Swapping side chains on a minibinder against an OB-fold protein

The target, a Zn-ribbon domain-containing OB-fold protein from Actinomycetota: MGLTERINKTDKLSYYEGQIPIEYVYTYGLGLEKFFRAIKDQGKFLASTCKECGVTYLPARSFCERCLVKIEGTTAVPGTGTVYSYTTVHLNMDESPKKEPALVALIDMDGTDCRFLHYLTGVKADKVKVGMKVKPALKAKKDRKGHIEDIVGFQPS

The starting binder, 64 residues long: GSDDEIIVRIRSRSRIRKAIILIRILLYQEEVRRRGREPRKVTVPMSKEDLKFILSTVPSIRKQ

Co-folded model of the target and the binder:
């Protein structure tokens, strides 16, 4: 029995397979390197805005997928946001139920046109609500490595 | 109480497919909540390495 059999009764689930992987595959490149470096060195979230259509991408991108033009420059955004959706993920390598589940959310990131997928922290699952405001929890600067894990999670603000 | 829980089993070894399934679950649960209902609890088992990989690709979805 697979995922699609239990959840496949919603029209939206069958639709998303064709769009979501294509959209986020574009996030690699120079923009992503700038994004991670800004987190590591300054604790800042770098976005980029297409001058043609006005879409603000996070992480920053060097190319607008809608207008097919280069995006030059970046701008810092606050890194805060609002929970759009959340779920639990059980981190069982050996199918053991001992470990606490991870809380994962899609977050509407302030100052951008994007939803960001990451951990929630500092809140229990039964206290999370859609519309909850969050702020990033970063590792101490000395412990940052320029990786996504430099963002420990997003916590209630 | 776990009597309302749905356990999602991801049978694919593809990390991209696991990412798609995770995002589909998130979008489904938002849809249910938008209709004023509480979704059944959904448990998504996956390896820590797979989740870290998925997050490290920095999946980001344009709102439009």
């Amino acid at each position: 029995m697979g995922l699609t059999e239990r959840i496949n009764k919603t029209d939206k689930l069958s639709y998303y397979e064709g769009q979501i992987p294509i959209e986020y595959v574009y996030t690699y490149g120079l923009g992503l390197e700038k994004f991670f470096r800004a987190i590591k060195d300054q604790g800042k979230f770098l976005a980029s805005t297409c001058k043609e259509c006005g879409v603000t991408y996070l992480p920053a991108r060097s190319f607008c997928e809608r207008c097919l033009v280069k995006i030059e420059g970046t701008t810092a955004v606050p890194g805060t946001g609002t929970v759009y959706s959340y779920t639990t993920v059980h981190l069982n390598m050996d199918e053991s139920p001992k470990k606490e589940p991870a809380l994962v959310a899609l977050i509407d990131m302030d100052g951008t046109d994007c939803r960001f997928l990451h951990y929630l922290t500092g809140v229990k699952a039964d206290k999370v609500k859609v519309g909850m405001k969050v702020k990033p929890a970063l590792k101490a600067k000395k412990d940052r490595k320029g990786h996504i894990e430099d963002i420990v999670g997003f916590q209630p603000s | 109480g776990s009597d309302d829980e749905i356990i999602v089993r991801i049978r694919s070894r593809s990390r991209i497919r696991k990412a798609i399934i995770l995002i589909r679950i998130l979008l489904y649960q938002e849809e249910v909540r938008r209709r004023g209902r509480e979704p059944r609890k959904v448990t998504v088992p996956m390896s820590k390495e797979d989740l870290k990989f998925i997050l490290s690709t920095v999946p980001s979805i344009r709102k439009q």

Names such as Y84 refer to the target, while binder residues are given by position. The site centres on the target strands carrying Y84 to H90 and C114 to Y119. The binder hydrogen-bonds its backbone to both, and its two helices lie across neighbouring side chains. Nothing here is measured: the structures and all effects on binding are a model's predictions.

Each trial alters the current lead, at first the starting design. Swaps come in pairs, so their individual effects remain uncertain.

Trial 1 swaps E to Q at position 30 and K to F at position 63. The glutamate hydrogen-bonds to Y84, and the lysine lies against D108, D113, C114 and R115. Predicted affinity is lower. Glutamine preserves the old contacts, whereas phenylalanine keeps only R115 and a backbone bond to D113. A positive side chain probably suits the two aspartates better.

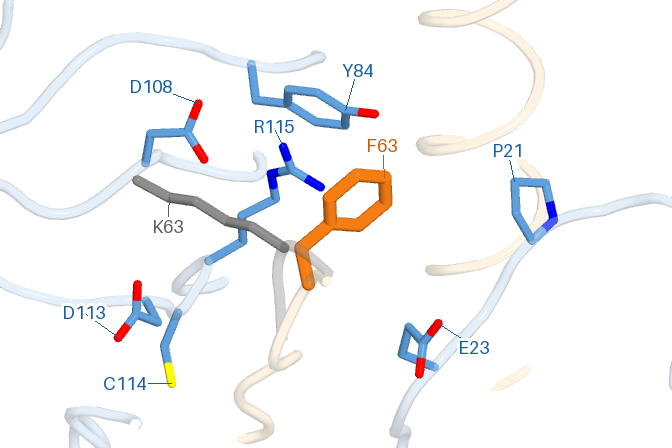
K to F at position 63 near D108, D113 and R115, with the old side chain gray, the new one orange and target residues blue. Dashes in these pictures mark polar contacts in a single prediction; the text goes by what most predictions agree on, which may be fewer bonds.

Trial 2 swaps L to A at position 26 and S to F at position 60. The leucine, in the first helix, rests on S85, Y86, T87 and L106, while the serine hydrogen-bonds to the backbone of L58. The design ranks far lower, and the model cannot place it reliably. Alanine may leave a cavity, or phenylalanine may crowd the serine's site.

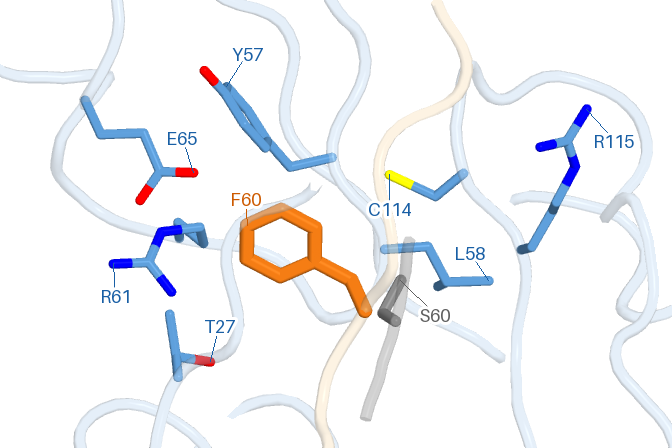
S to F at position 60, beside Y57, L58 and R115.

Trial 3 swaps L to V at position 27, which touches Y16, and K to I at position 63, beside the aspartates. Predicted binding is weaker. The binder shifts, valine only grazes Y84 and L106, and position 30 loses its hydrogen bond. Isoleucine gives up D108, again suggesting that lysine's reach and charge help.

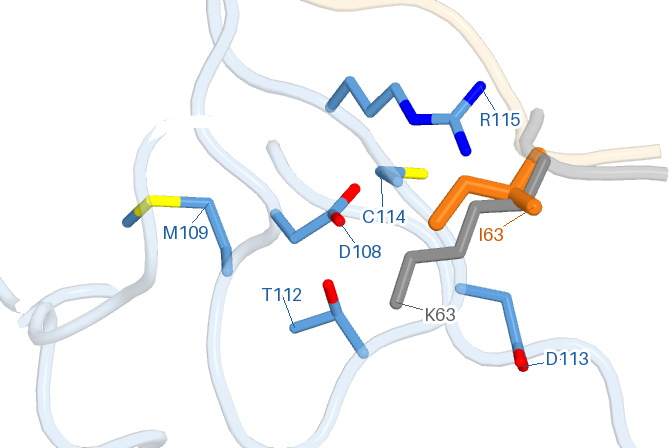
K to I at position 63, with D108, D113, C114 and R115.

Trial 4 swaps R to L at position 24 and L to V at position 55. The arginine forms a salt bridge with E17 and bonds to the backbone of L13; the leucine, in the second helix, covers L117, H118 and Y119. The pair is expected to reduce affinity. The new leucine meets Y16 and I20, and valine trades L117 for I148. Lost polar bonds or poorer packing could be responsible.

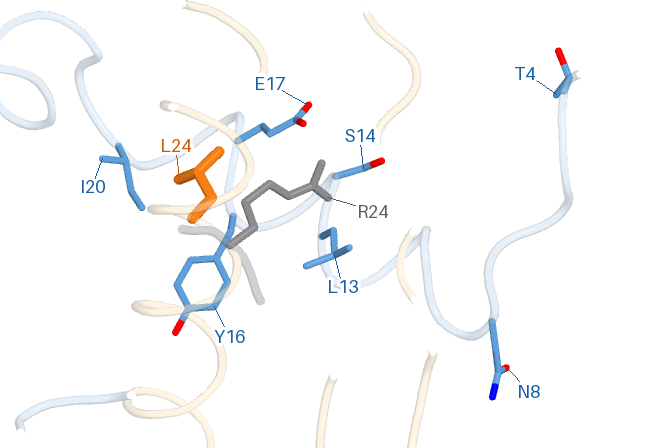
R to L at position 24, among L13, Y16, E17 and I20.

Trial 5 swaps I to F at position 20, which just brushes E17, and L to W at position 26, seated between T87 and L106. By the model, this design is far less likely to bind, and no dependable arrangement emerges. Tryptophan may be too bulky for the leucine's place, though phenylalanine could also interfere.

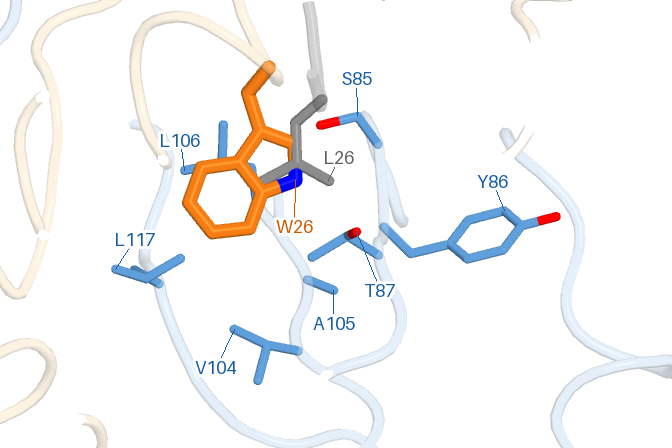
L to W at position 26, surrounded by S85, Y86, T87 and L106.

Trial 6 swaps L to M at position 27, against Y16, and E to M at position 49, which has no lasting target contact. The variant ranks lower. The binder moves and methionine 27 meets Y84 instead, while position 49 stays clear of the target. Leucine's shape may seat the helix better than either methionine or valine.

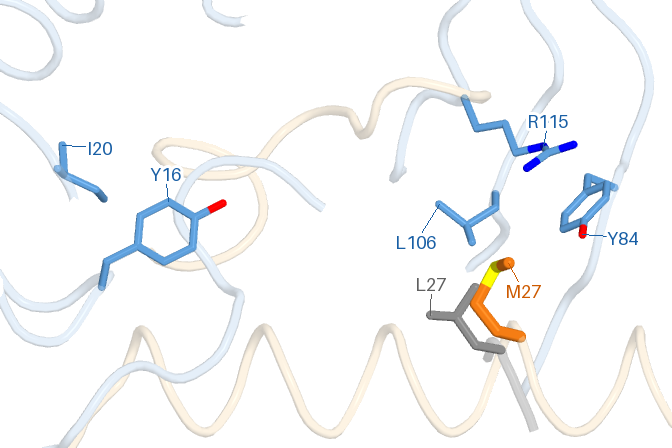
L to M at position 27, with Y16, Y84 and L106.

Trial 7 swaps R to E at position 24, the partner of E17, and M to R at position 46, which touches V89 and pairs its backbone with H90. Affinity is predicted to fall. Glutamate lies against I22, arginine only skims L91, and the backbone pairing disappears. Repulsion from E17 and a charge beside nonpolar V89 are both plausible causes.

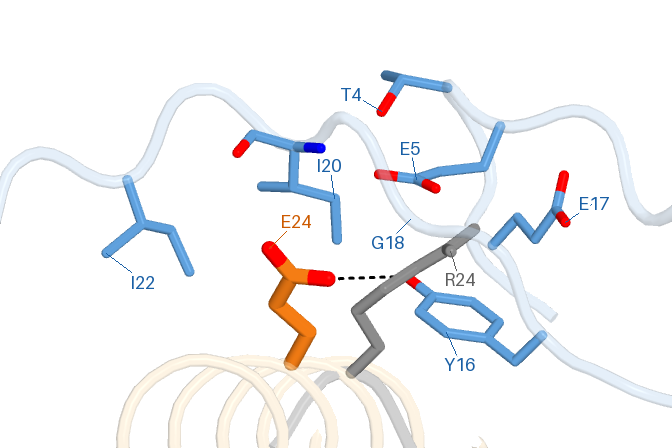
R to E at position 24, near Y16, E17 and I22.

Trial 8 swaps D to S at position 4, which makes no regular contact, and P to E at position 45, a strand residue grazing H90. Predicted binding is about the same, and the starting design remains the current lead. Glutamate gains a hydrogen bond to N92, perhaps offset by the loss of those from position 30 to Y84 and position 33 to Y86.

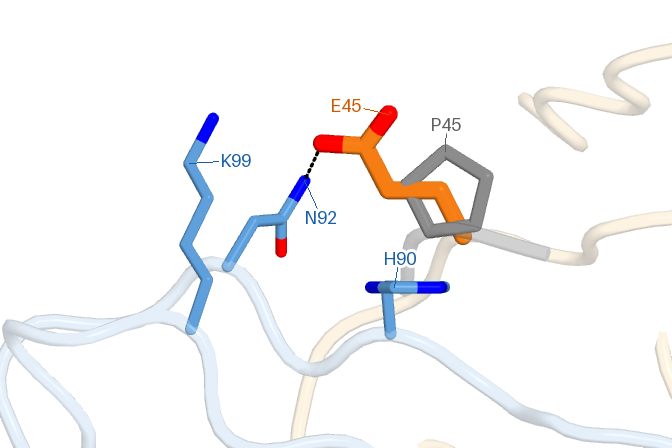
P to E at position 45, beside H90 and N92.

Trial 9 swaps P to Y at position 45, at the edge of H90, and F to W at position 53, which has no consistent target partner. Predicted affinity is higher, and both swaps enter the current lead. The binder shifts and tyrosine spreads over H90, M93 and D94, while tryptophan stays out of contact. The broad ring probably helps by covering surface that proline leaves open. The hydrogen bonds to Y84 and Y86 vanish here too, so they appear dispensable.

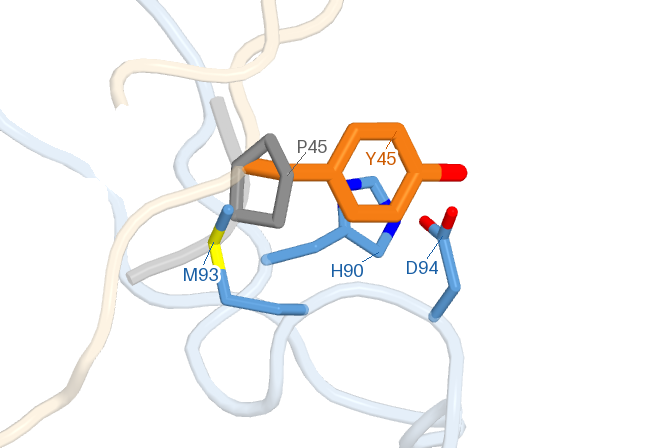
P to Y at position 45, with H90, M93 and D94.

Trial 10 swaps I to R at position 16, which does not engage the target, and K to E at position 48, resting on L91. The model predicts stronger binding, making this the current lead with both swaps kept. Glutamate still touches L91 and adds a salt bridge to K99, while the arginine finds no steady partner. Turning a like charge into an opposite one is the likeliest explanation.

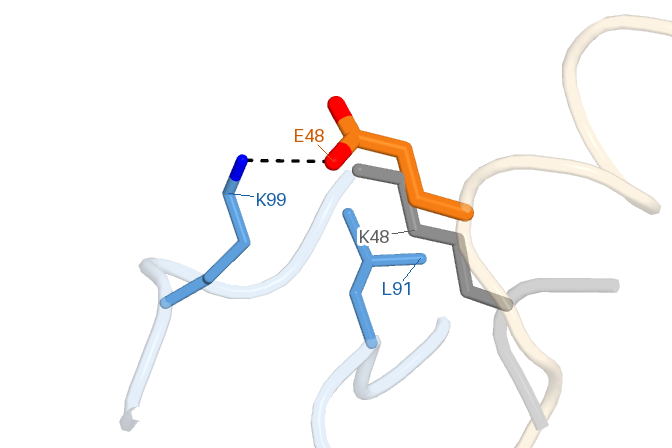
K to E at position 48, next to L91 and K99.

Trial 11 swaps V to L at position 8, which touches I7, and E to D at position 48, now paired with K99. These swaps are expected to reduce affinity. The binder shifts, leucine loses I7, and aspartate keeps L91 but not the salt bridge. One carbon shorter, it may be unable to reach K99.

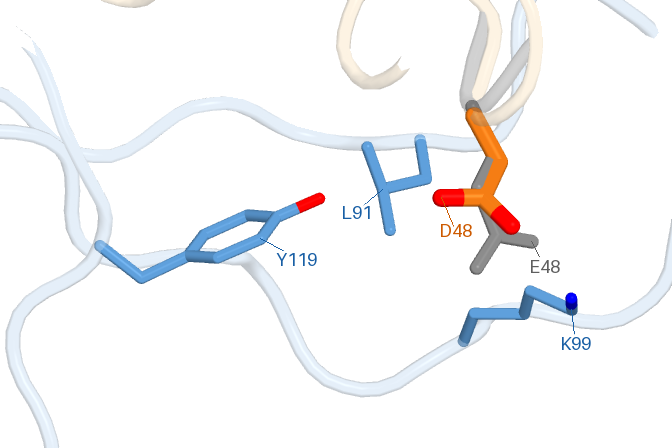
E to D at position 48, with L91, K99 and Y119.

Trial 12 swaps R to Y at position 17, against L13, and L to H at position 26, against S85, Y86, T87 and L106. Predicted binding weakens. The binder moves and tyrosine loses L13, although histidine hydrogen-bonds to S85 and T87 and also reaches A105 and L117. Those extra contacts may not repay the cost of burying a polar ring.

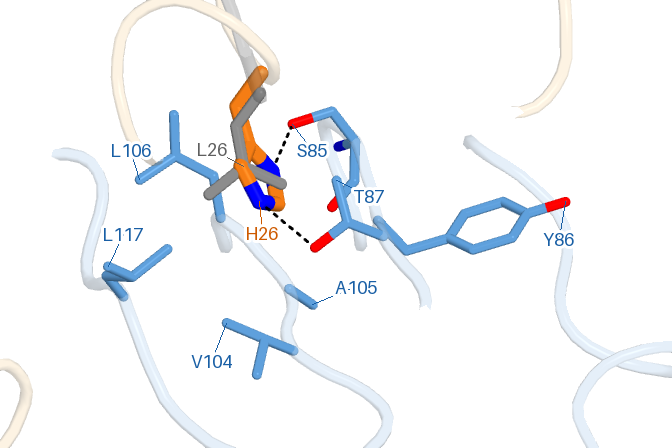
L to H at position 26, among S85, T87, L106 and L117.

Trial 13 swaps E to R at position 30, lying on Y84, and I to L at position 54, which lightly touches L117. The design is less likely to bind, by the model. Arginine bonds to the backbone of Y84 and reaches V130, and leucine settles on L117. These gains do not explain the result, though positions 59 and 60 both lose F116.

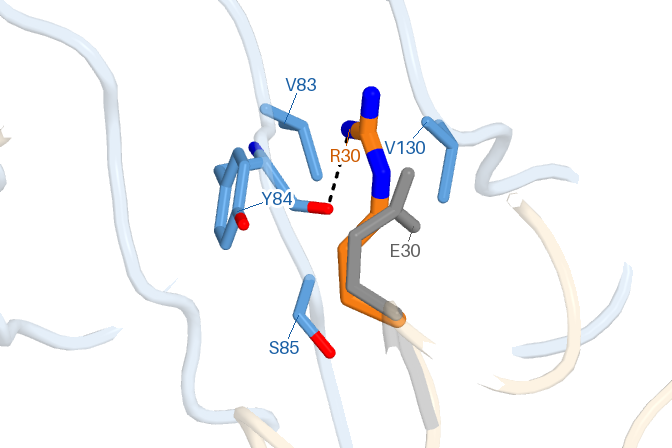
E to R at position 30, near Y84 and V130.

Trial 14 swaps P to F at position 59 and S to T at position 60. The loop proline contacts L32, P59 and F116 and pairs its backbone with L117; the serine touches F116 and bonds to L58. The ranking barely changes, so the current lead stands. Phenylalanine lies on Y26 and threonine pairs its backbone with V25, an alternative arrangement that may compensate for the lost contacts.

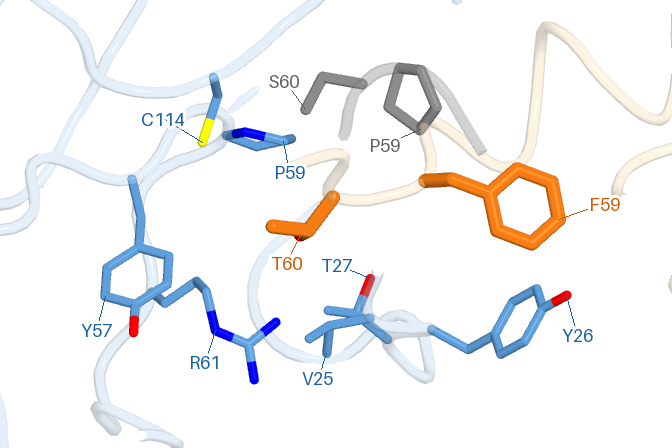
P to F at position 59 and S to T at position 60 near V25 and Y26, with the old binder laid onto the new pose.

Trial 15 swaps R to Q at position 9, close to the like charge of R6, and P to A at position 59, against L32, P59 and F116. Predicted affinity drops. Glutamine bonds to the backbone of M93, while alanine keeps P59 and the L117 pairing but loses L32 and F116. Unlike phenylalanine, it may be too small to find replacement packing.

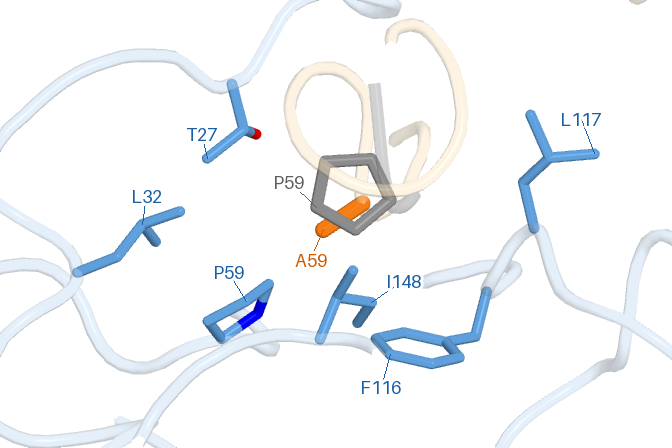
P to A at position 59, with L32, P59, F116 and L117.

Trial 16 swaps L to A at position 22, which skims T87 and V89, and I to L at position 54, at the fringe of L117. Predicted binding is far weaker. The binder shifts, alanine leaves the interface, and leucine again rests on L117. The same leucine accompanies a smaller drop in trial 13, so suspicion falls on position 22. Its slight contacts explain little, but it may support the binder's own fold.

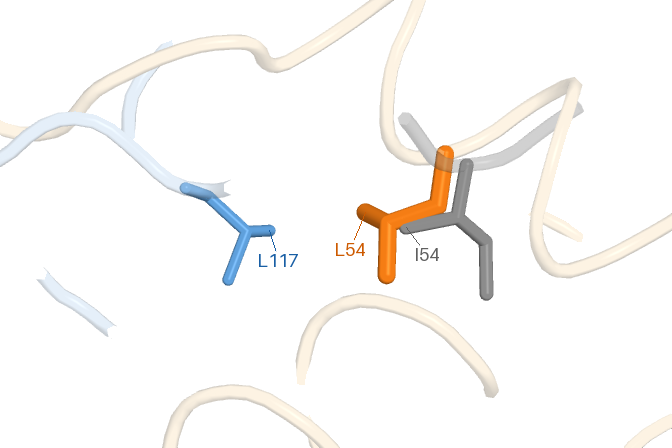
I to L at position 54, beside L117.

Trial 17 swaps E to D at position 5, which brushes L3, and M to L at position 46, whose backbone pairs with H90. Predicted affinity is essentially unchanged, and neither swap is kept. The binder moves and aspartate loses L3, but the H90 pairing survives. Unlike arginine, leucine seems compatible with that backbone contact.

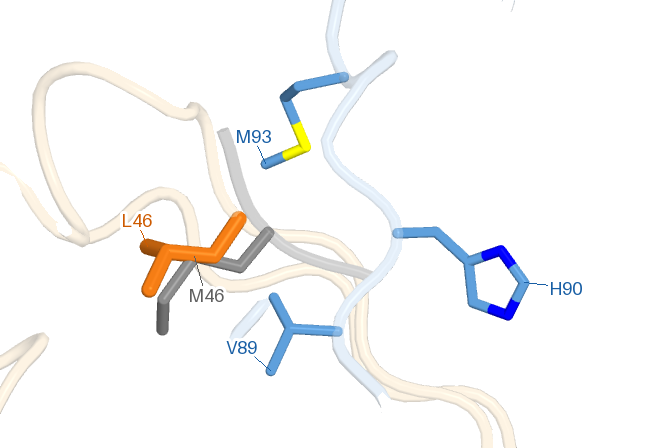
M to L at position 46, near V89, H90 and M93.

The best design comes from trial 10 and ranks higher than the start, with a confidently predicted interface. It carries arginine 16, tyrosine 45, glutamate 48 and tryptophan 53.

Its sequence: GSDDEIIVRIRSRSRRRKAIILIRILLYQEEVRRRGREPRKVTVYMSEEDLKWILSTVPSIRKQ

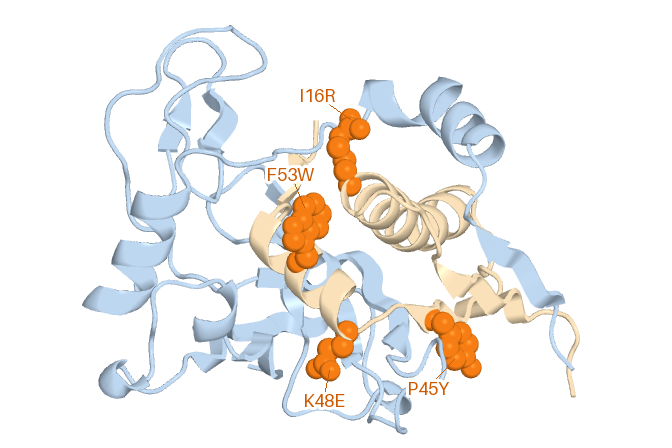
The final complex, with the target pale blue, the binder pale orange and side chains that differ from the start as orange spheres.

Against this target, the predictions favor backbone pairing with H90 through positions 44 and 46, and with L117, R115 and D113 through positions 59, 61 and 63. Between these anchors they favor medium-sized nonpolar side chains: leucines at 26 and 27 near L106, at 51 on V89, V104 and Y119, at 55 on L117 to Y119, and at 22. Around the edge, they favor an aromatic ring at 45 over H90 and M93, a glutamate at 48 long enough to reach K99, arginine at 24, and lysine at 63 beside D108 and D113.

The predictions argue against shrinking those leucines, putting rings at 26, placing arginine at 46, or removing the positive charges at 24 and 63. Added hydrogen bonds alone do not ensure higher predicted affinity, and every preference here is inferred from paired swaps.